Q: The target is a bacterial DUF3168 domain-containing protein, with this sequence: MFFPRITDVYACIHKTLREDSVIRKCMGTVDMENEMHIQKRMSPKEALNNQIPLIAFYKSFVQKERNNNIHVVTFDFDIYTNDGVELALDLADRINQLFDNQSLQLFKGVFFKGQYVGFAEVASEIEHSYKYFTRFEFIFEIEGCS

The starting minibinder is: NRIRELEREIERLENRYDEVDREGEYASSPEEMERLQEELEELFAEINRLEYELYREELREEERRNQ

Structure prediction before any mutation:
Amino acid sequence: MFFPRITDVYACIHKTLREDSVIRKCMGTVDMENEMHIQKRMSPKEALNNQIPLIAFYKSFVQKERNNNIHVVTFDFDIYTNDGVELALDLADRINQLFDNQSLQLFKGVFFKGQYVGFAEVASEIEHSYKYFTRFEFIFEIEGCS
Amino acid sequence: NRIRELEREIERLENRYDEVDREGEYASSPEEMERLQEELEELFAEINRLEYELYREELREEERRNQ
């Protein structure tokens, strides 16, 4: 028995966001532009105006739950907008719908389920933008353990 | 040929990412955590670039097959 690679988890989350029609509508993106607007990374260090609206998501290093067959990882989804809070709330609401209490299959026999933790506005590193984040815990269970 | 090369390099970087991520679970100071986060960011920047290049190469291969 082994736990999944974290990069497989990133890929599954990224795919879920990238393929969601509501996220794409909110962001006004086409397929190839999704990689510029939905990124597997910690907050950008440089301002890139053509990437806003931007969802940047990453795993935090806060982990504690190693209980037999249960593993928990925390992800933050940073949302940057130019338009104030309304777009950020629409995106955060949709992210919540996609992951809160939702079971996603990583690969055969391995599932993870998100639990919403919280949402807040924070100071933005990108000039003339607003920043919000939504935080989730993802709980992993491996098939074959009752 | 080029597709296989890209796939191997992406896998190598993903394995390195997973190694660094595991090291982060044992990081004992904010400075160590920051260094590890910077490395993770660099790795994903390169992985993302190679994945885009792989997509482009797969598209070229598909176009050739439809000739």
């Amino acid at each position: 028995m082994f736990f999944p690679r974290i990069t497989d988890v990133y890929a599954c989350i990224h795919k879920t966001l990238r393929e969601d029609s509501v996220i794409r509508k909110c962001m006004g993106t086409v397929d190839m532009e999704n990689e510029m607007h939905i990124q597997k990374r910690m907050s950008p260090k440089e301002a890139l105006n053509n990437q806003i609206p931007l969802i940047a998501f990453y795993k935090s290093f806060v982990q504690k739950e190693r209980n037999n067959n249960i593993h928990v990882v925390t992800f933050d989804f940073d949302i940057y907008t130019n338009d104030g809070v309304e777009l950020a709330l629409d995106l955060a609401d949709r992210i919540n719908q996609l992951f809160d209490n939702q079971s996603l299959q990583l690969f055969k026999g391995v599932f993870f389920k998100g639990q919403y933790v919280g949402f807040a506005e924070v100071a933005s590193e990108i000039e003339h933008s607003y920043k919000y984040f939504t935080r989730f815990e993802f709980i992993f269970e491996i098939e074959g353990c009752s | 040929n080029r597709i296989r090369e890209l796939e191997r390099e992406i896998e190598r970087l993903e394995n390195r990412y997973d190694e660094v991520d595991r090291e982060g679970e044992y990081a004992s100071s904010p400075e160590e955590m920051e260094r590890l986060q910077e490395e993770l960011e660099e790795l994903f920047a390169e992985i993302n670039r190679l994945e885009y290049e792989l997509y482009r190469e797969e598209l070229r291969e598909e176009e050739r097959r439809n000739q």

A: All structures and changes in binding described here are predicted, not measured.

Q: Is predicted binding enhanced by the binder mutations R22M and Y52S?

A: Yes, enhanced, so this variant becomes the incumbent. Position 22 makes no steady contact with either side chain. In helix 2, Y52 grazes the target's M32, whereas S52 grazes its E35, and the binder's D21 gains packing on target F61. These small changes do not clearly explain the gain.

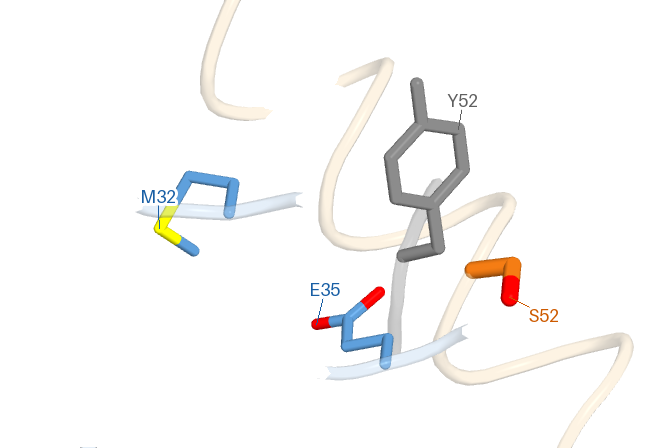
Y52S near target M32 and E35, with the old side chain gray, the new one orange and target residues blue. Only one of the repeated predictions is pictured each time, with dashes for its possible hydrogen bonds; some don't hold up in repeat predictions, and the text doesn't count them.

Q: Should I expect E25W with F44I to boost binding?

A: No, expect a steep decline. In the incumbent, E25 in helix 1 forms salt bridges with target K59 and K64 and packs on F61, while F44 in helix 2 rests against target Y10 and K40. The variant has no reliable pose. Losing either the charge or the phenyl ring could be responsible.

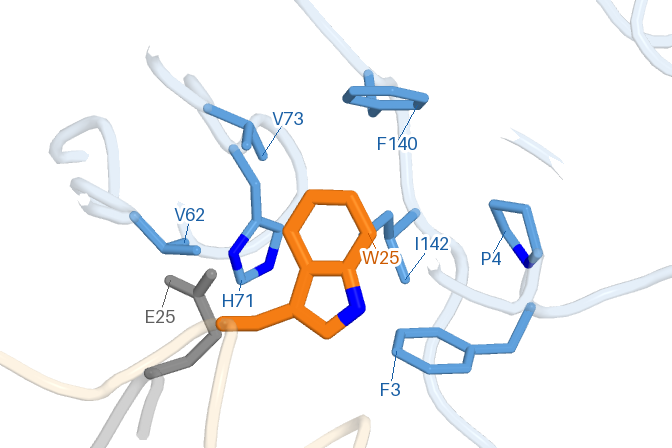
E25W with target residues including F3, V62 and F140.

Q: Does the E14R, D18H variant lose or gain predicted affinity?

A: It gains a great deal and becomes the incumbent. In helix 1, E14 and D18 both form salt bridges with target R5, and D18 also hydrogen-bonds to target I6 and T7. After the mutations, R14 pairs with target D8 and packs on T7 and the like-charged R5, while H18 simply packs on R5.

The pose also shifts. The binder's F44 adds target R41 and M42, and its N48 meets target K40, while its Y17 leaves target Y10 and its D21 loosens from target I6. The new charge pair and seating may together outweigh the losses.

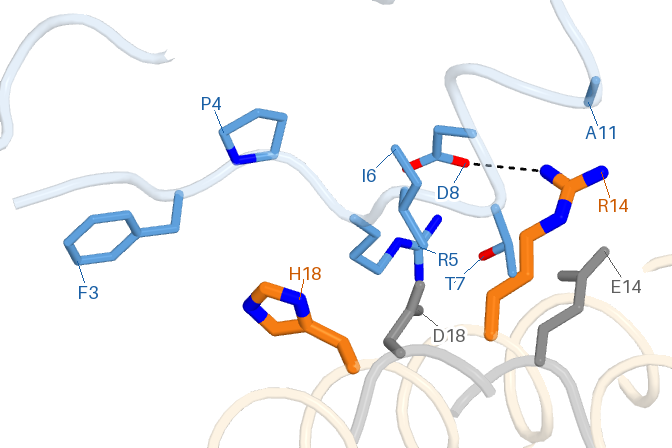
D18H and E14R with target R5, I6, T7 and D8.

Q: I need a binder at least as good as the incumbent. Is R14D with S52K predicted to clear that bar?

A: No, it falls far short, and its placement is uncertain. R14 pairs with target D8, which an aspartate would probably repel. S52 now hydrogen-bonds to target E35, where lysine suits the charge but may be too long.

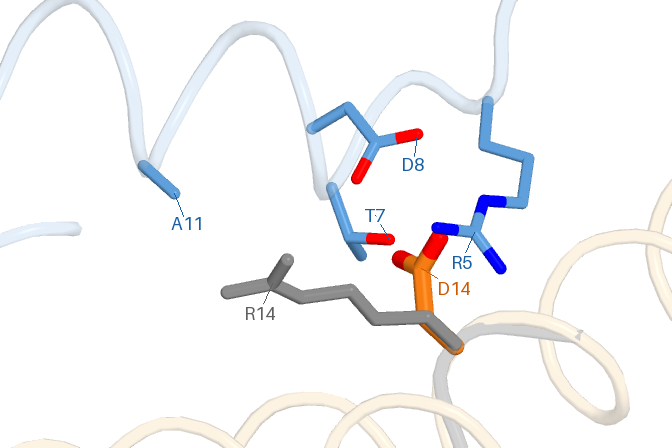
R14D overlaid on the incumbent's pose, near target R5, T7 and D8.

Q: Is modelled binding enhanced by D21E with L59W?

A: Yes, enhanced, and both mutations carry forward. D21 only brushes target I6, and E21 brushes target I6 and K59. In helix 2, L59 packs on target M32, while the broader W59 covers D31 too. The binder's Y55 gains packing on target M32 and a hydrogen bond to N34, although its E63 approaches the like-charged target D31. Fuller coverage of this patch plausibly helps.

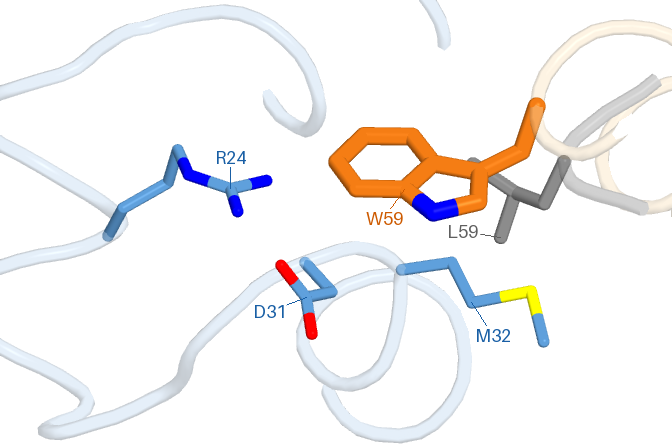
L59W beside target R24, D31 and M32.

Q: Should I expect a boost from E51L with Y55L?

A: No, expect a large decline, with no dependable pose. E51 forms a salt bridge with target K40, and Y55 packs on target R18, M32 and E35 while hydrogen-bonding to N34. Leucine offers neither charge nor hydroxyl, so helix 2 probably loses grip.

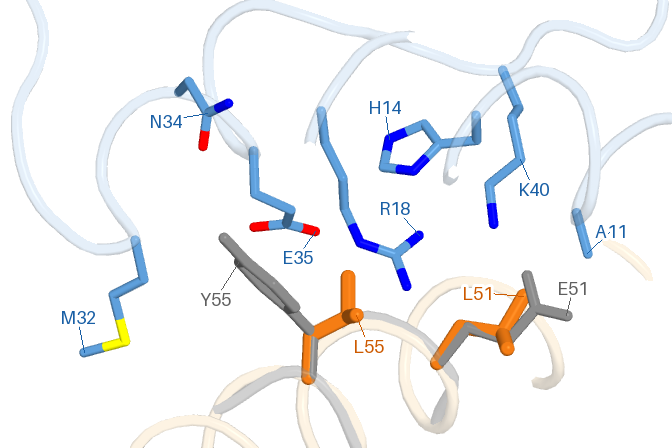
Y55L and E51L overlaid on the incumbent's pose, near target M32, N34, E35 and K40.

Q: Does R4A with R16E lose or gain computed affinity?

A: Neither, so the incumbent stays. These helix 1 positions have no lasting target contact before or after, which probably explains why even a charge reversal is tolerated.

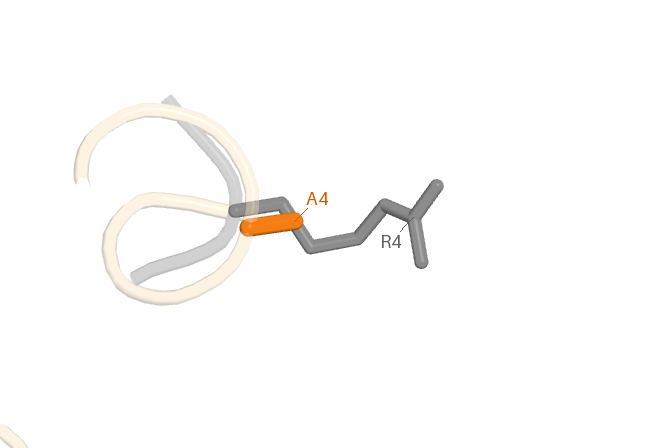
R4A, with no target residue close enough to be drawn.

Q: Is R14M with I47V predicted at least to match the incumbent?

A: No, it falls well short, without a trustworthy pose. Methionine keeps much of R14's length but cannot form its salt bridge with target D8. I47, in helix 2, only skims target T7, so the lost charge is the likelier cause, though the two are not separated.

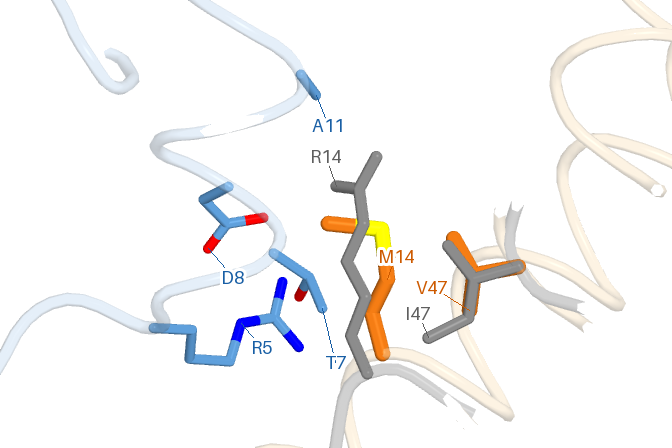
R14M and I47V near target R5, T7, D8 and A11.

Q: Is predicted binding enhanced by N15D with E63K?

A: No, essentially unaltered. In helix 1, D15 turns N15's hydrogen bond with target R5 into a salt bridge. K63 removes the like-charge pairing with target D31 but finds no stable partner. The binder's H18 and M22 gain target F3, while its Y55 loses the bond to target N34. Better charge matching on paper brings no net gain.

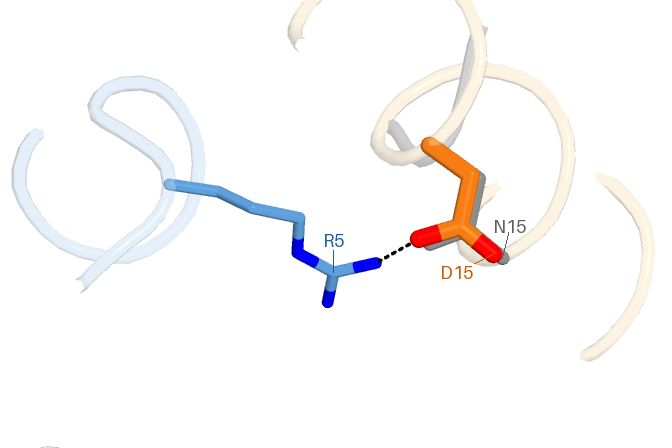
N15D beside target R5.

Q: Should I expect N15W with I47M to boost binding?

A: No, expect a decline. W15 trades the hydrogen bond to target R5 for packing, and M47 presses on target T7, which I47 only skims. The binder's Y17 gains target M42, but the salt bridge from its E25 to target K64 and the bond from its Y55 to target N34 disappear. The added packing apparently does not repay the lost polar contacts.

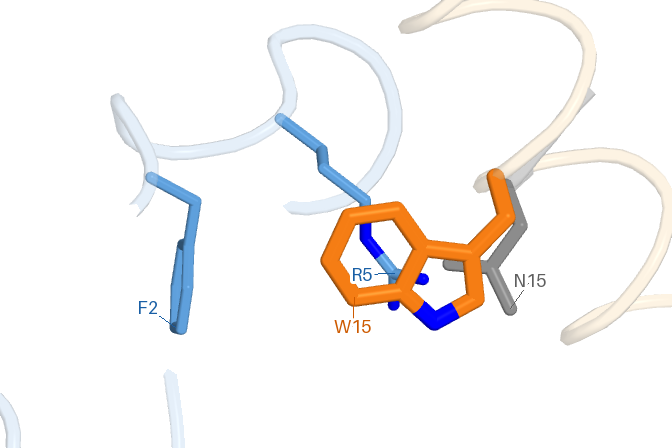
N15W with target F2 and R5.

Q: Does N15D with W59Y lose or gain modelled affinity?

A: Neither. D15 again forms a salt bridge with target R5. Y59 keeps tryptophan's packing on target D31 and M32 and adds a hydrogen bond to D31, while the binder's Y55 loses its bond to target N34. These changes may offset each other.

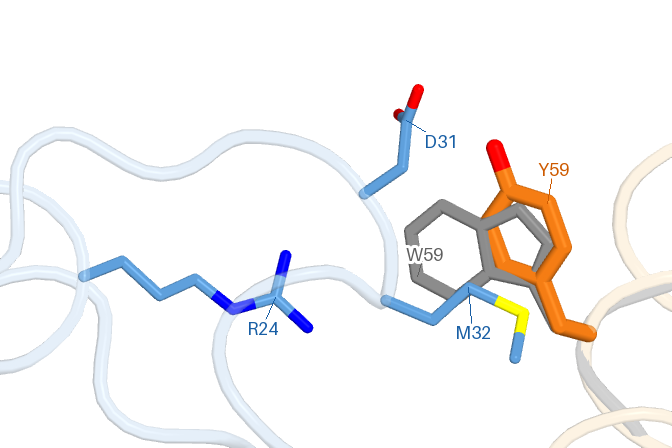
W59Y near target R24, D31 and M32.

Q: Does F44N with E51Q clear the incumbent's bar in the predictions?

A: No, it misses by a wide margin, and no convincing pose emerges. F44 lies against target Y10, K40, R41 and M42, a surface that small, polar asparagine would probably cover poorly. Glutamine keeps E51's shape but lacks the charge that pairs with target K40.

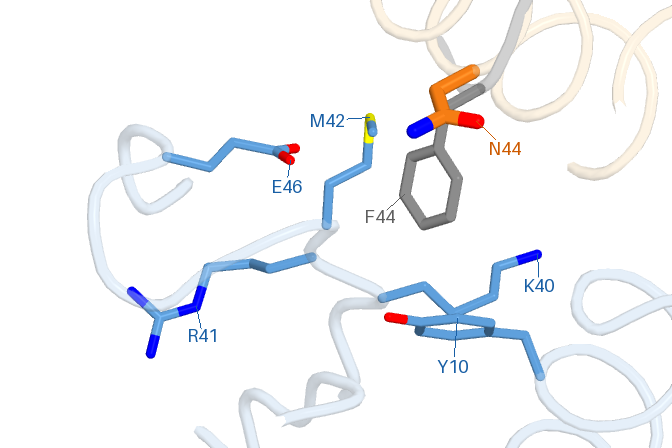
F44N overlaid on the incumbent's pose, near target Y10, K40, R41 and M42.

Q: Is computed binding enhanced by E41M with F44L?

A: No, greatly diminished, with the pose left in doubt. E41, in helix 2, packs on target M42, something methionine might also manage. Leucine keeps position 44 hydrophobic but lacks a flat ring, suggesting that shape matters there as well.

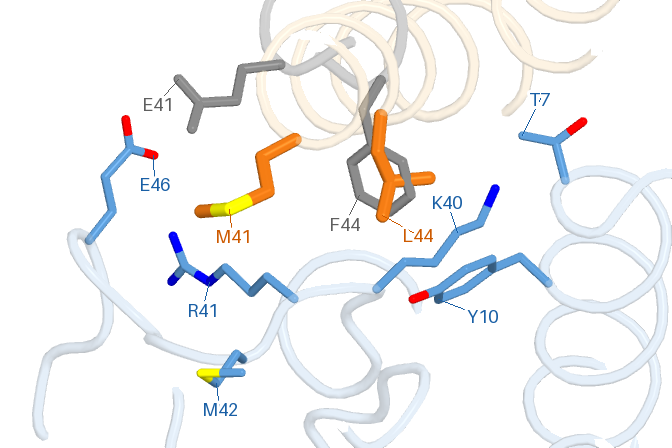
F44L and E41M with target Y10, K40, R41 and M42.

Q: Should I expect a boost from F44Y with E51Y?

A: No, expect a sharp drop, with no reliable placement. Y44 keeps the ring, but its hydroxyl may not fit near target Y10 and M42. Y51 gives up the salt bridge to target K40, so this does not show that tyrosine alone is harmful at 44.

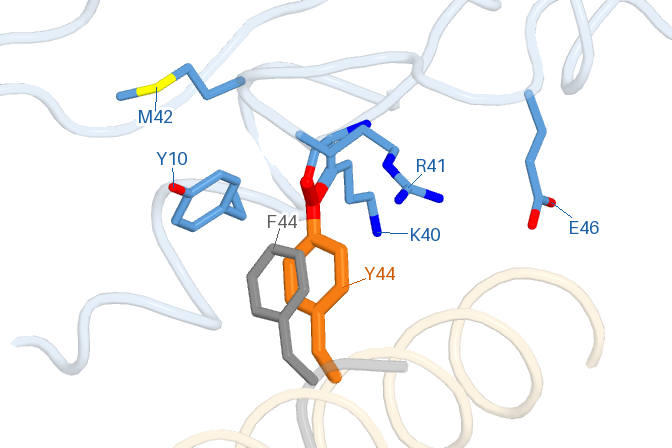
F44Y near target Y10, K40, R41 and M42.

Q: Does S28R with W59Y lose or gain predicted affinity?

A: Neither. Position 28, in the binder's loop, makes no steady contact as serine or arginine. Y59 again packs like tryptophan and bonds to target D31, while the binder's Y55 loses its bond to target N34.

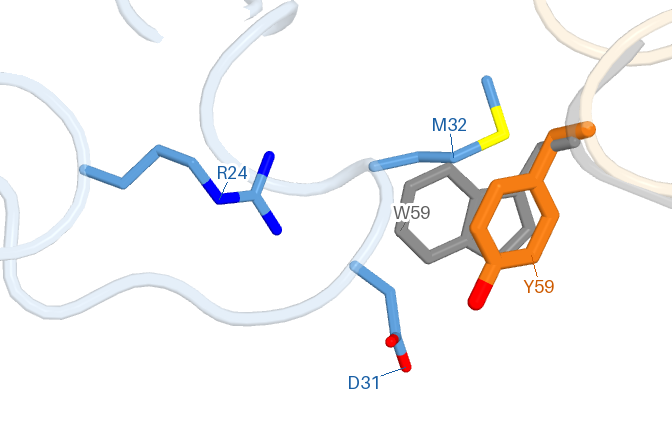
W59Y alongside target R24, D31 and M32.

Q: Is H18S with W59Y expected to be at least as good as the incumbent?

A: Yes, it roughly matches it, and the incumbent stays. S18 packs on target M1 in place of H18's contact with target R5, and Y59 makes the same hydrogen-bond trade as before. Since the other W59Y variants are also neutral, histidine seems dispensable at 18.

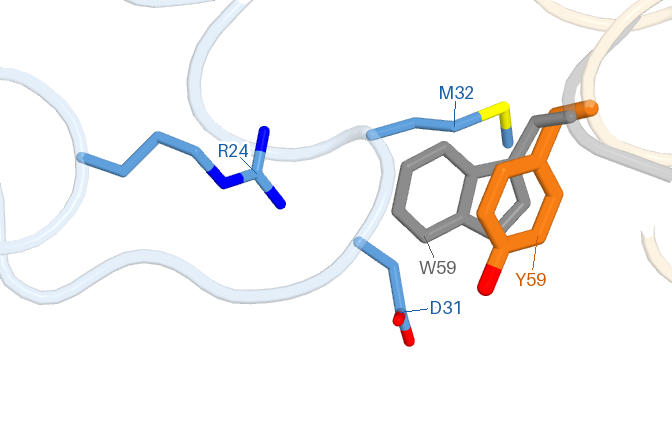
W59Y with target R24, D31 and M32.

Q: Is predicted binding enhanced by L40I with E41W?

A: No, diminished. In helix 2, I40 packs on target M42, which L40 only grazes, and W41 extends E41's contact with target M42 to E46. The binder's Y17 and H18 also gain target M42 and F3, respectively. The contacts do not explain the decline.

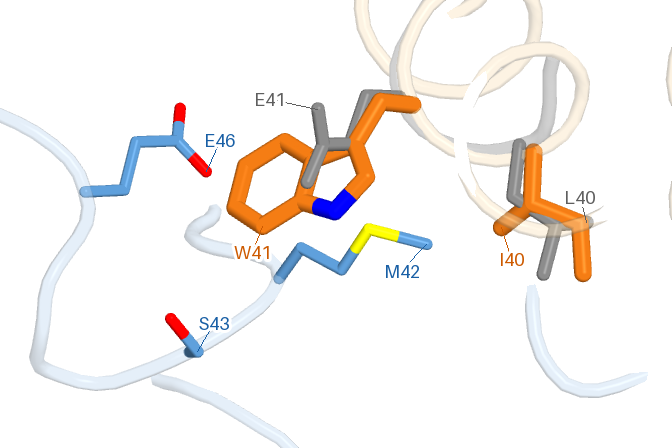
E41W and L40I beside target M42, S43 and E46.

Q: Should I expect L40W with F44M to boost binding?

A: No, expect a large decline, and the pose is uncertain. Tryptophan adds bulk where L40 lightly meets target M42, and flexible methionine replaces the ring lying on target Y10, K40, R41 and M42. Crowding or poorer packing could be the cause.

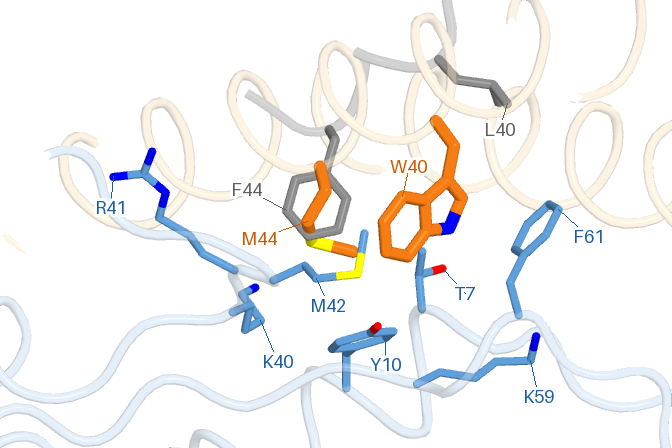
F44M and L40W with target residues including Y10, K40, M42 and F61.

Q: Which design is best overall, and what does this target want?

A: The best carries E14R, D18H, D21E, R22M, Y52S and L59W, and is predicted to bind far better than the start, with a confidently modelled interface: NRIRELEREIERLRNRYHEVEMEGEYASSPEEMERLQEELEELFAEINRLESELYREEWREEERRNQ

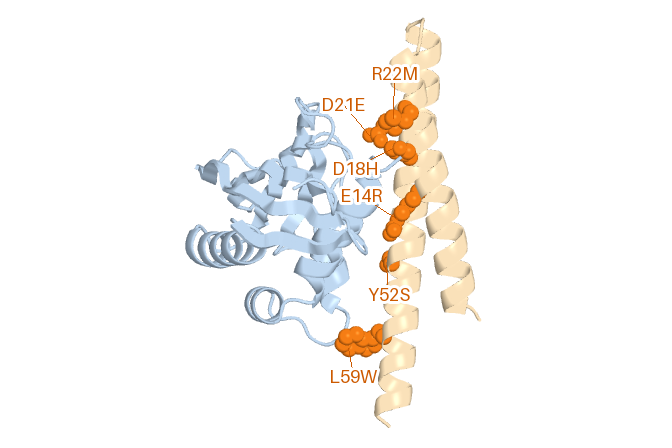
The final complex, with the target pale blue, the binder pale orange and side chains that differ from the start as orange spheres.

On helix 1, the predictions favor arginine at 14, facing target D8, and a polar or acidic residue at 15, facing target R5. They keep glutamates at 11 and 25 for target R5 and K64, and Y17 against target I6 and T7.

On helix 2, they favor phenylalanine at 44, on target Y10, K40, R41 and M42, with the binder's N48 and E51 holding target K40. The target patch from D31 to E35 suits serine at 52, tyrosine at 55 and tryptophan or tyrosine at 59.

Binder positions 4, 16, 18, 28 and 63 appear tolerant. The predictions disfavor tryptophan at 15, 25, 40 or 41, and every variant replacing R14, F44, E51 or Y55 fares much worse. Because all mutations come in pairs, these single-position preferences remain inferences.